Mutating a minibinder against PncC

The target is nicotinamide-nucleotide amidohydrolase PncC from Coriobacteriaceae.

Target sequence: MTDSFEQISAHNEELARDIVERASARGVTVSTAESLTAGMIASTIADIPGASAVLRGGAVTYCDEIKHRVLGVERETLDRYTAVSHQTAREMAVGSLELYQSDIAVSATGYAGPGGGTEDDPAGTFYIAWAHRSADGGVPVVDSVRCHYEGDRSCVRAHAVTEALGRIALVLNSME

Starting binder sequence: SLIDKADKFIEMAKKDGDKDLEDAAKDFKKAAEKDGSKTTKDLKRALLKAIESGKVNSALAYRMILRLN

Predicted structure:
Amino acid sequence: MTDSFEQISAHNEELARDIVERASARGVTVSTAESLTAGMIASTIADIPGASAVLRGGAVTYCDEIKHRVLGVERETLDRYTAVSHQTAREMAVGSLELYQSDIAVSATGYAGPGGGTEDDPAGTFYIAWAHRSADGGVPVVDSVRCHYEGDRSCVRAHAVTEALGRIALVLNSME
Amino acid sequence: SLIDKADKFIEMAKKDGDKDLEDAAKDFKKAAEKDGSKTTKDLKRALLKAIESGKVNSALAYRMILRLN
Repeated sequence: MTDSFEQISAHNEELARDIVERASARGVTVSTAESLTAGMIASTIADIPGASAVLRGGAVTYCDEIKHRVLGVERETLDRYTAVSHQTAREMAVGSLELYQSDIAVSATGYAGPGGGTEDDPAGTFYIAWAHRSADGGVPVVDSVRCHYEGDRSCVRAHAVTEALGRIALVLNSME
Repeated sequence: SLIDKADKFIEMAKKDGDKDLEDAAKDFKKAAEKDGSKTTKDLKRALLKAIESGKVNSALAYRMILRLN
């Protein structure tokens, strides 16, 4: 069943509320690296009272040059895998983790539609990555997932927020 | 117990008036009872698979996972 933008957004607000409550209680901070969501992840977190203890910052990197310049995404990664890929999403998340000195960083990049997709990654396809510091202070732990949502542009973007928030929640749960 | 956590989550969803979350939590409880799952890790894994397969609303499932502690 395809939810409306309003239904997706309402569920995102409640998920963000749970995240802010848990993260603030633990002293855990979050940052974002956003392409297709264009600031919606950060904004959804910021809407929650108490978010200033949790949200360190976020970057909207809407084109390849800015992904490279702001988040340090490698030009080779962009050339080889494109902006919409596991590899780019992972480098975006690591870049955000380092830039904002957060405990958890999440990234989103994809094709919100109606155009812009490829045969392999049609419109509605997006990648979410998340990164966090290892317990020993070594190389950050980073992982990613390919998602797909059938819907118009606003619904795809809102669902990308859902999956980004969800991965923050999973990391918070694992830190218990 | 895991069943006790599920019951508390159901009651919280009822108090919030969140019918979608209430229904999801009830389905989760039935699955846990039927499957004989003993650990929070087992149930978390089942919820993640349900998200990936599209069988459950993602946001509701993520909220359940976050609150299983």

Every structure and binding outcome described here is computed, and none has been measured.

Q: Is the binder predicted to attach better after A59L than the starting design, which is the first reference?

A: No, it is predicted to attach far less well. Ala59, in the binder's fourth helix, rests against target His11, and with leucine there no reliable binding arrangement emerges. The spot probably has room for a methyl group but not for a larger, branched side chain.

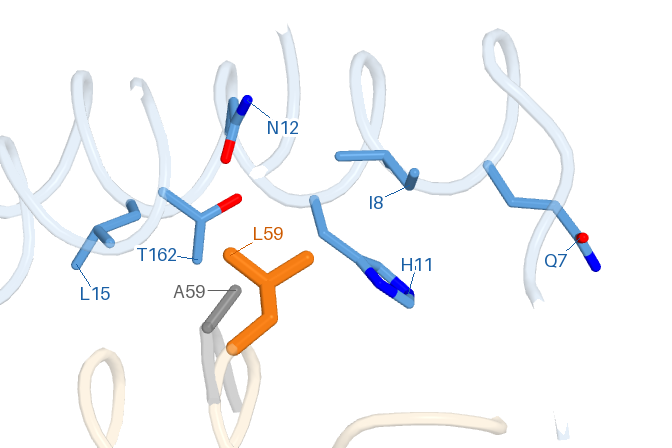
A59L is overlaid on the reference pose near target His11, Asn12 and Leu15, with the old side chain gray, the new one orange and target residues blue. Dashes in these pictures mark polar contacts in a single prediction; the text follows the consensus of the predictions, so the two can differ.

Q: In what direction, if any, would D20L, R63Y and L66I together move binding?

A: Sharply downward, by prediction, so the reference stands. Binder Asp20, in the second helix, only grazes target His11. In the fourth helix, Arg63 lies against target Glu14 and Leu15 and forms a salt bridge with Asp18, while binder Leu66 nestles among target Asp18, Ile19, Arg22 and Ala169. The variant cannot be placed with confidence. Losing the charge or reshaping the leucine could be responsible, but no mutation is isolated.

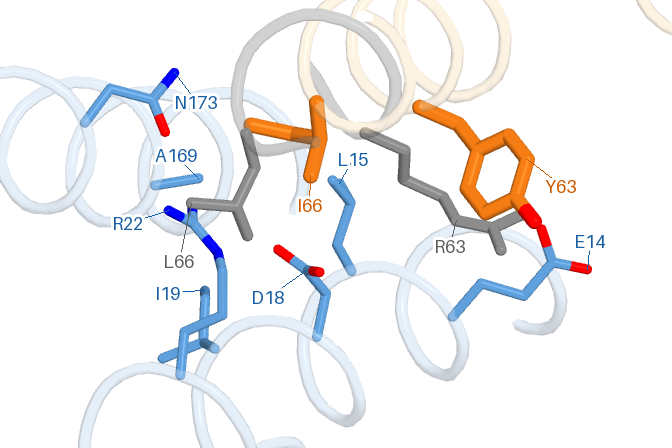
L66I and R63Y are shown with target Glu14, Leu15, Asp18, Ile19 and Arg22.

Q: Is L48I an upgrade over the reference for binding?

A: Yes, it is a predicted upgrade and becomes the reference. Leu48, in the binder's third helix, packs against target Leu170, whereas isoleucine only brushes it. A backbone hydrogen bond from binder Ile65 to target Asn173 also disappears. These losses do not explain the gain, though isoleucine's shape may fit better within the binder.

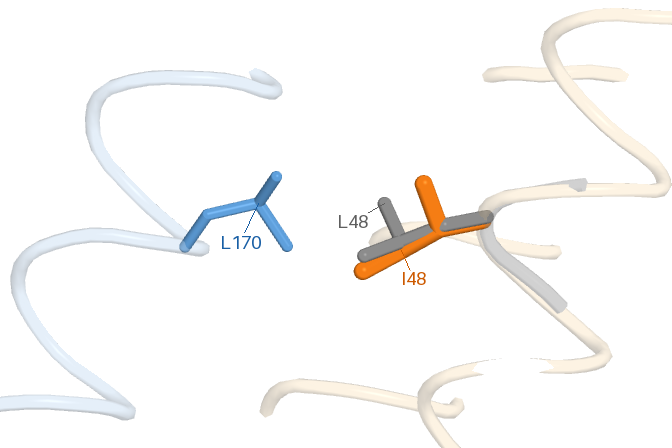
L48I is shown beside target Leu170.

Q: If S58F were adopted, would it be worth keeping for binding?

A: No, predicted binding declines steeply. Ser58, at the start of the binder's fourth helix, hydrogen-bonds to target Glu163, and the variant finds no dependable position on the target. Phenylalanine has no hydroxyl to offer the carboxylate, and its ring may also crowd the site.

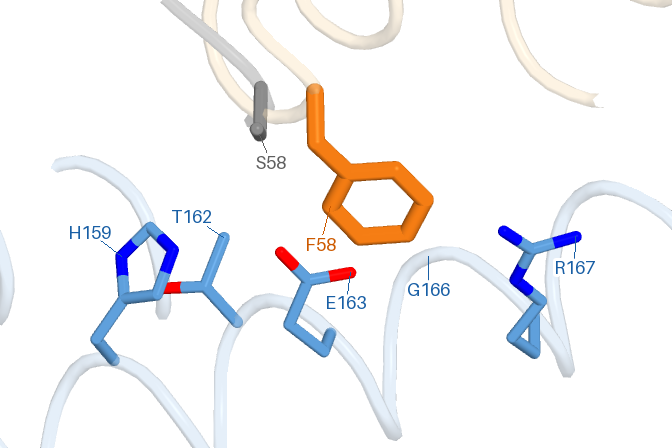
S58F is shown with target His159, Thr162, Glu163 and Arg167.

Q: Is this binder improved by I65H?

A: It appears not; modelled binding worsens greatly. Ile65, in the binder's fourth helix, sits against target Leu170 and Asn173. With histidine, the binder's placement becomes uncertain. A flat, polar ring is probably a poor substitute for an aliphatic side chain next to the target's leucine.

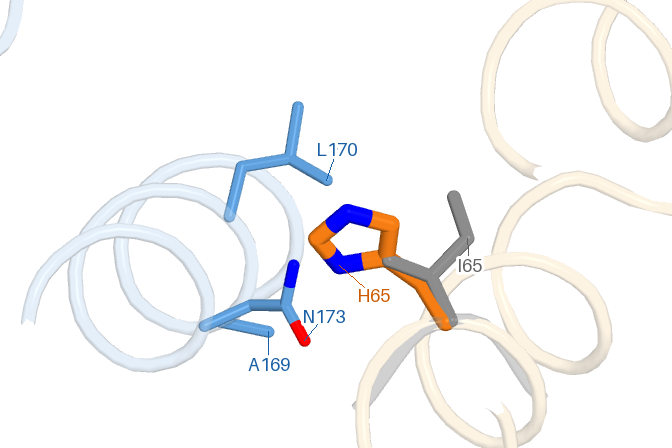
I65H is overlaid on the reference pose beside target Ala169, Leu170 and Asn173.

Q: Could you say whether the binder attaches better after R63K?

A: It is predicted to attach less well, so arginine stays. Lysine trades binder Arg63's packing and its salt bridge with target Asp18 for a bridge with Glu14. Binder Arg67 also loses target Asp18, binder Leu66 leaves target Ile19, and binder Lys44 loses its hydrogen bond to target Asn173. New contacts from binder Glu52 and Tyr62 to target Val145 and Arg167, respectively, do not make up the difference. Arginine's reach and shape seem to matter beyond its charge.

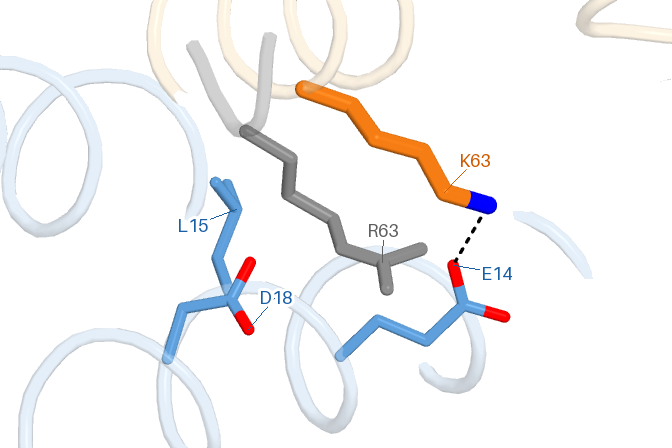
R63K is shown with target Glu14, Leu15 and Asp18.

Q: Which way, if any, would D16I, T40I and R45K together move binding?

A: Upward, by prediction, and all three enter the reference. In the binder's first helix, Asp16 has no lasting target contact, while Ile16 lightly touches target His11. Third-helix positions 40 and 45 make no stable contact before or after. Binder Asn57 gives up a hydrogen bond to target Asp3 and settles against His11, which binder Leu60 leaves, and binder Ile65 regains its backbone bond to target Asn173. The rearrangement around His11 may help, but no single mutation can take the credit.

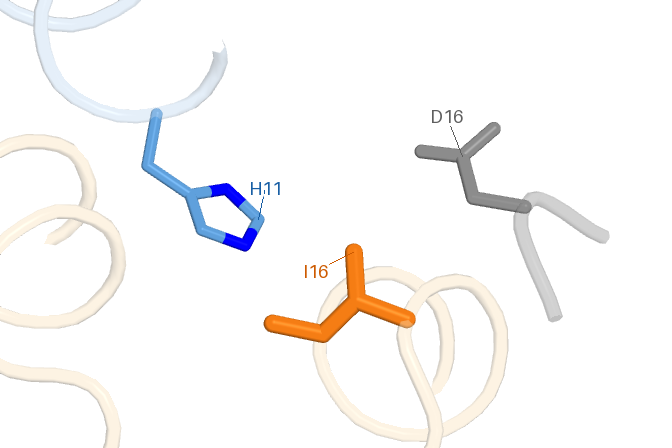
D16I is shown near target His11, with the earlier binder overlaid on the new pose.

Q: Does K38I count as an upgrade over the reference?

A: No, it is a predicted downgrade. Neither side chain at this binder loop position engages the target, and binder Ile48 actually gains packing against target Leu170. The contacts leave the decline unexplained, though the loop may prefer a flexible, polar residue.

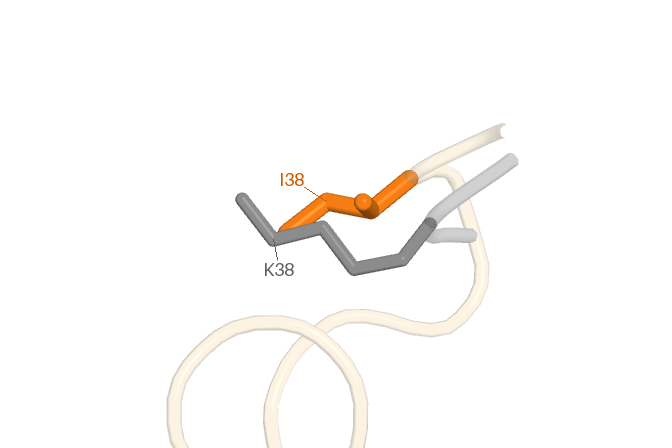
K38I is shown with no target residue close enough to draw.

Q: Would K5D be worth keeping for binding purposes?

A: No, computed binding falls sharply. Position 5, in the binder's first helix, holds no target contact with either residue. Yet binder Asn57 loses its hydrogen bond and packing with target His11, and binder Ile65 loses its backbone bond to target Asn173, while binder Ile51 picks up target Leu170. The charge reversal may act indirectly, by altering the binder's fold or seating.

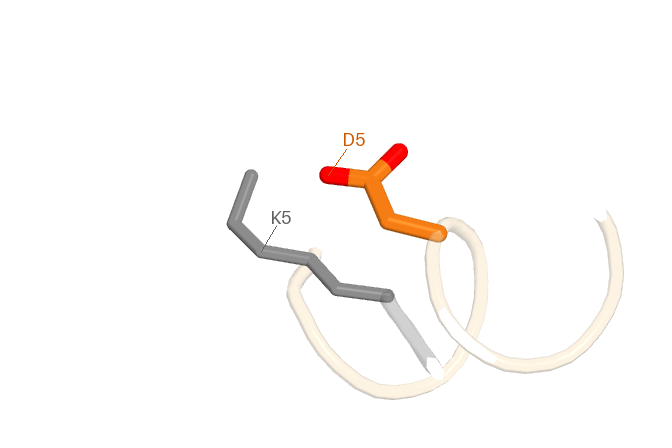
K5D is shown with the earlier binder overlaid on the new pose and no target residue nearby.

Q: Does S58N improve this binder?

A: It appears not; predicted binding is much worse. Binder Ser58 hydrogen-bonds to target Glu163, and although asparagine can also donate hydrogen bonds, the variant yields no convincing complex. Taken with S58F, this suggests that the site needs serine's small size or the exact placement of its hydroxyl.

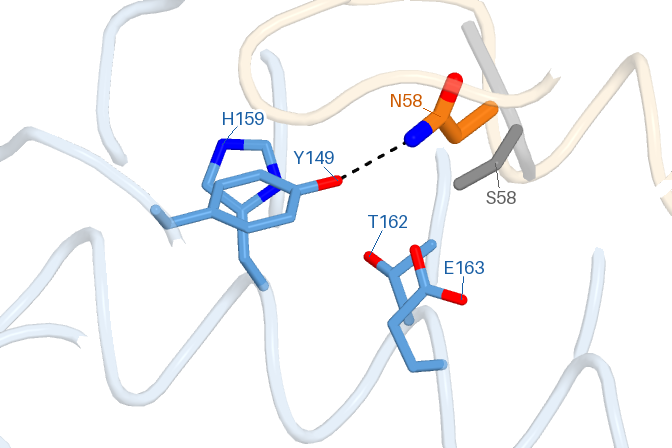
S58N is shown with target Tyr149, His159, Thr162 and Glu163.

Q: After Y62V, does the binder attach better than before?

A: No, it is expected to attach far less well. Tyr62, in the binder's fourth helix, spans target Leu15, Glu163, Gly166 and Leu170 and hydrogen-bonds to Glu163. The valine variant has no well-defined bound position. The ring probably fills the space above the glycine, which lacks a side chain, whereas valine is too short and has no hydroxyl.

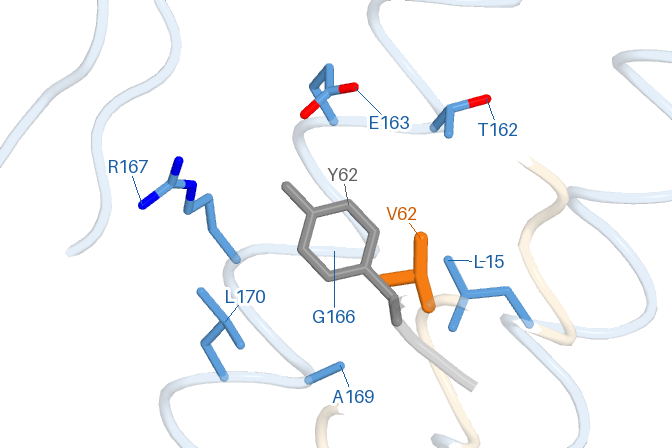
Y62V is overlaid on the reference pose among target Leu15, Glu163, Gly166 and Leu170.

Q: In what direction, if any, would I51L shift binding?

A: Upward in the prediction, making this variant the reference. Neither residue at this position in the binder's third helix keeps a target contact. At the binder's tip, Asn69 shifts its packing from target Glu176 to Asn173. Leucine may adjust the binder's internal packing, though the contacts alone do not establish why it helps.

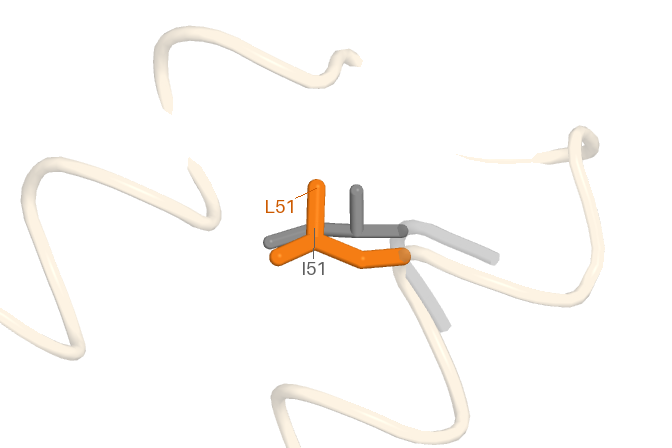
I51L is shown with no target residue within drawing range.

Q: Is I65H an upgrade when made on this reference?

A: No, it is a large predicted downgrade. Binder Ile65 here packs against target Leu170 and Asn173 and bonds to Asn173 through its backbone. Histidine again leaves the complex unresolved. The same result in two backgrounds strengthens the case for a nonpolar side chain here.

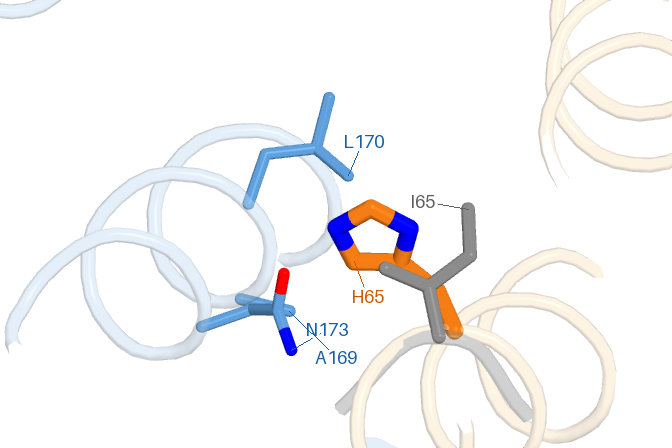
I65H is laid onto the reference pose with target Ala169, Leu170 and Asn173.

Q: If N57L, Y62V and N69L were adopted together, would they be worth keeping?

A: No, modelled binding drops heavily, with no trustworthy placement of the binder. Its loop residues Asn57 and Asn69 hydrogen-bond to target His11 and Asn173, respectively, which leucine side chains cannot do. Y62V removes the binder's central aromatic ring and is very damaging alone in an earlier variant, so the cost of the two leucines is unknown.

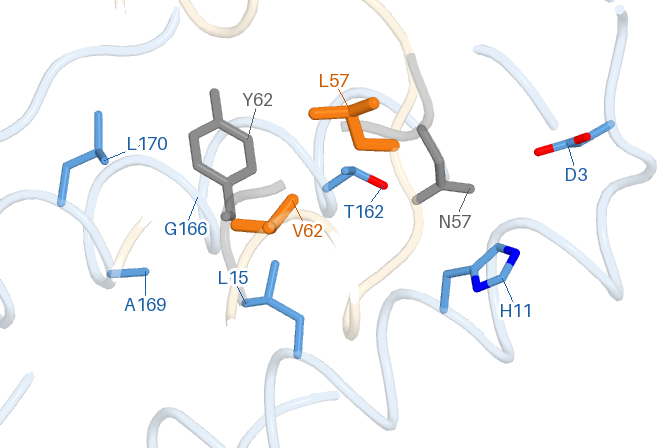
Y62V and N57L are overlaid on the reference pose near target His11, Leu15, Gly166 and Leu170.

Q: Is this binder improved by N57W, A59L and L68Y?

A: It appears not; predicted binding is far worse. In the reference, binder Asn57 and Ala59 both meet target His11, while fourth-helix Leu68 only skims target Asn173. All three side chains grow, and no clear binding mode remains. Crowding near His11 is plausible, but A59L could account for the loss by itself.

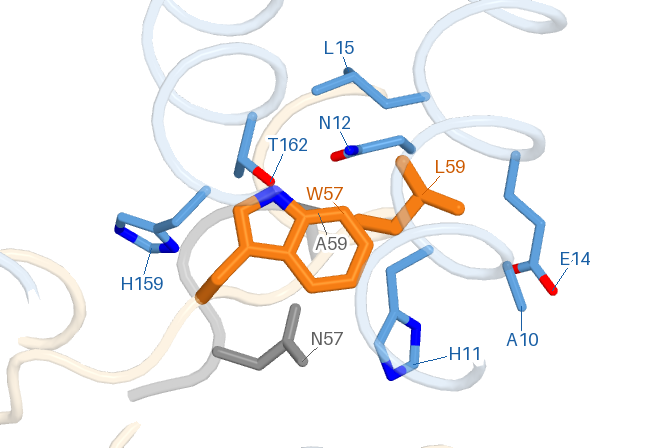
N57W and A59L are overlaid on the reference pose near target His11, Glu14 and Leu15.

Q: Could you say whether N57R, R63N and I65A make the binder attach better?

A: It is predicted to attach far less well, and its position on the target is uncertain. Arginine replaces the binder amide that bonds to target His11, asparagine cannot form the salt bridge with target Asp18, and alanine offers target Leu170 little surface. Three parts of the interface change at once, so the blame cannot be divided.

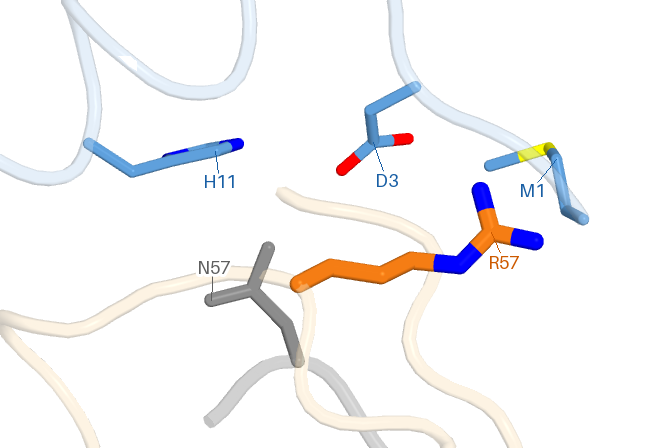
N57R is overlaid on the reference pose near target Met1, Asp3 and His11.

Q: Which way, if at all, would A24M move binding?

A: Predicted binding stays about where it is, and the reference is unchanged. Neither alanine nor methionine at this position in the binder's second helix maintains contact with the target. The extra bulk seems tolerated but adds nothing to the interface.

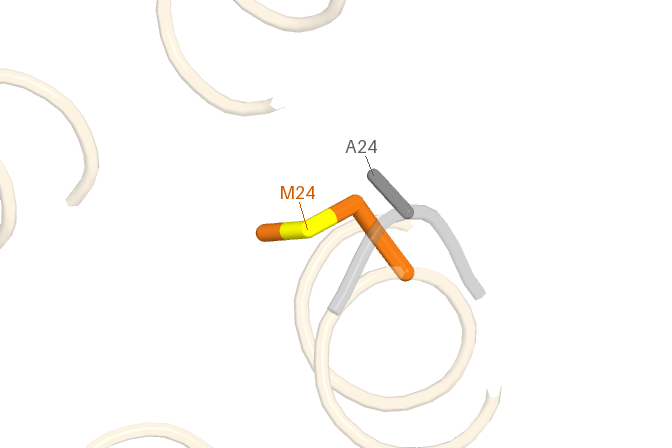
A24M is shown with no target residue near enough to include.

Q: Is I48L an upgrade over the reference for binding?

A: No, it is a steep predicted downgrade, so isoleucine stays. Binder Ile48 has no persistent target contact in this reference. The restored leucine grazes target Leu170, while binder Asn69 loses its backbone hydrogen bond to target Arg22. Both directions of this swap favor isoleucine, perhaps because its shape helps seat the neighboring helix.

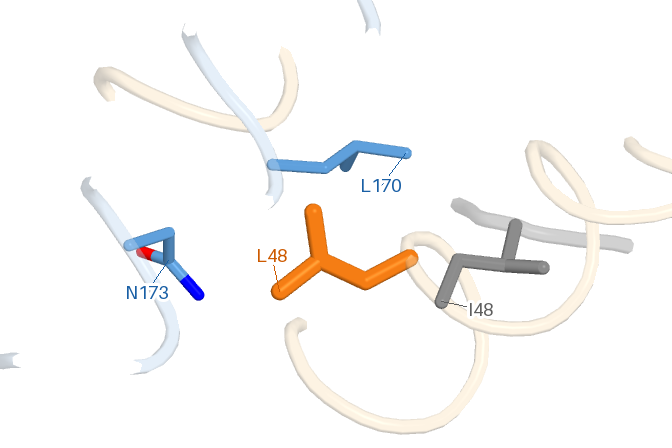
I48L is shown with target Leu170 and Asn173.

The best design overall carries D16I, T40I, R45K, L48I and I51L. It is predicted to bind far better than the starting design, and its interface is modelled with confidence.

Final binder sequence: SLIDKADKFIEMAKKIGDKDLEDAAKDFKKAAEKDGSKTIKDLKKALIKALESGKVNSALAYRMILRLN

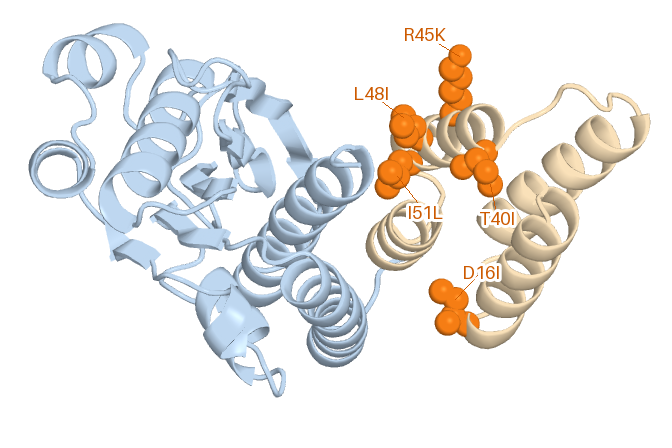
The whole final complex is shown with the target pale blue, the binder pale orange and the side chains that differ from the start as orange spheres.

For this target, the predictions favor a binder whose fourth helix carries the interface. Its nonpolar center wants an aromatic Tyr62 across target Leu15, Gly166 and Leu170, and an aliphatic Ile65 against target Leu170 and Asn173. Binder Leu66 extends that patch to target Ile19, Ala169 and Leu172, though it is never mutated alone. Small binder residues are favored at the start of the helix, with Ser58 bonding to target Glu163 and Ala59 fitting against target His11. Arginine is preferred to lysine at binder position 63, where it joins Arg67 in pairing with target Asp18.

At the edges, binder Ile16 and Asn57 meet target His11, while binder Lys44 and Asn69 hydrogen-bond to target Asn173, although their separate contributions are untested. Behind the interface, the predictions favor Ile48 and Leu51 in the binder, so subtle changes of shape can matter without direct contact. They disfavor added bulk at binder positions 58 and 59, valine at 62 and histidine at 65, as well as K5D and K38I, even though neither lysine holds on to the target.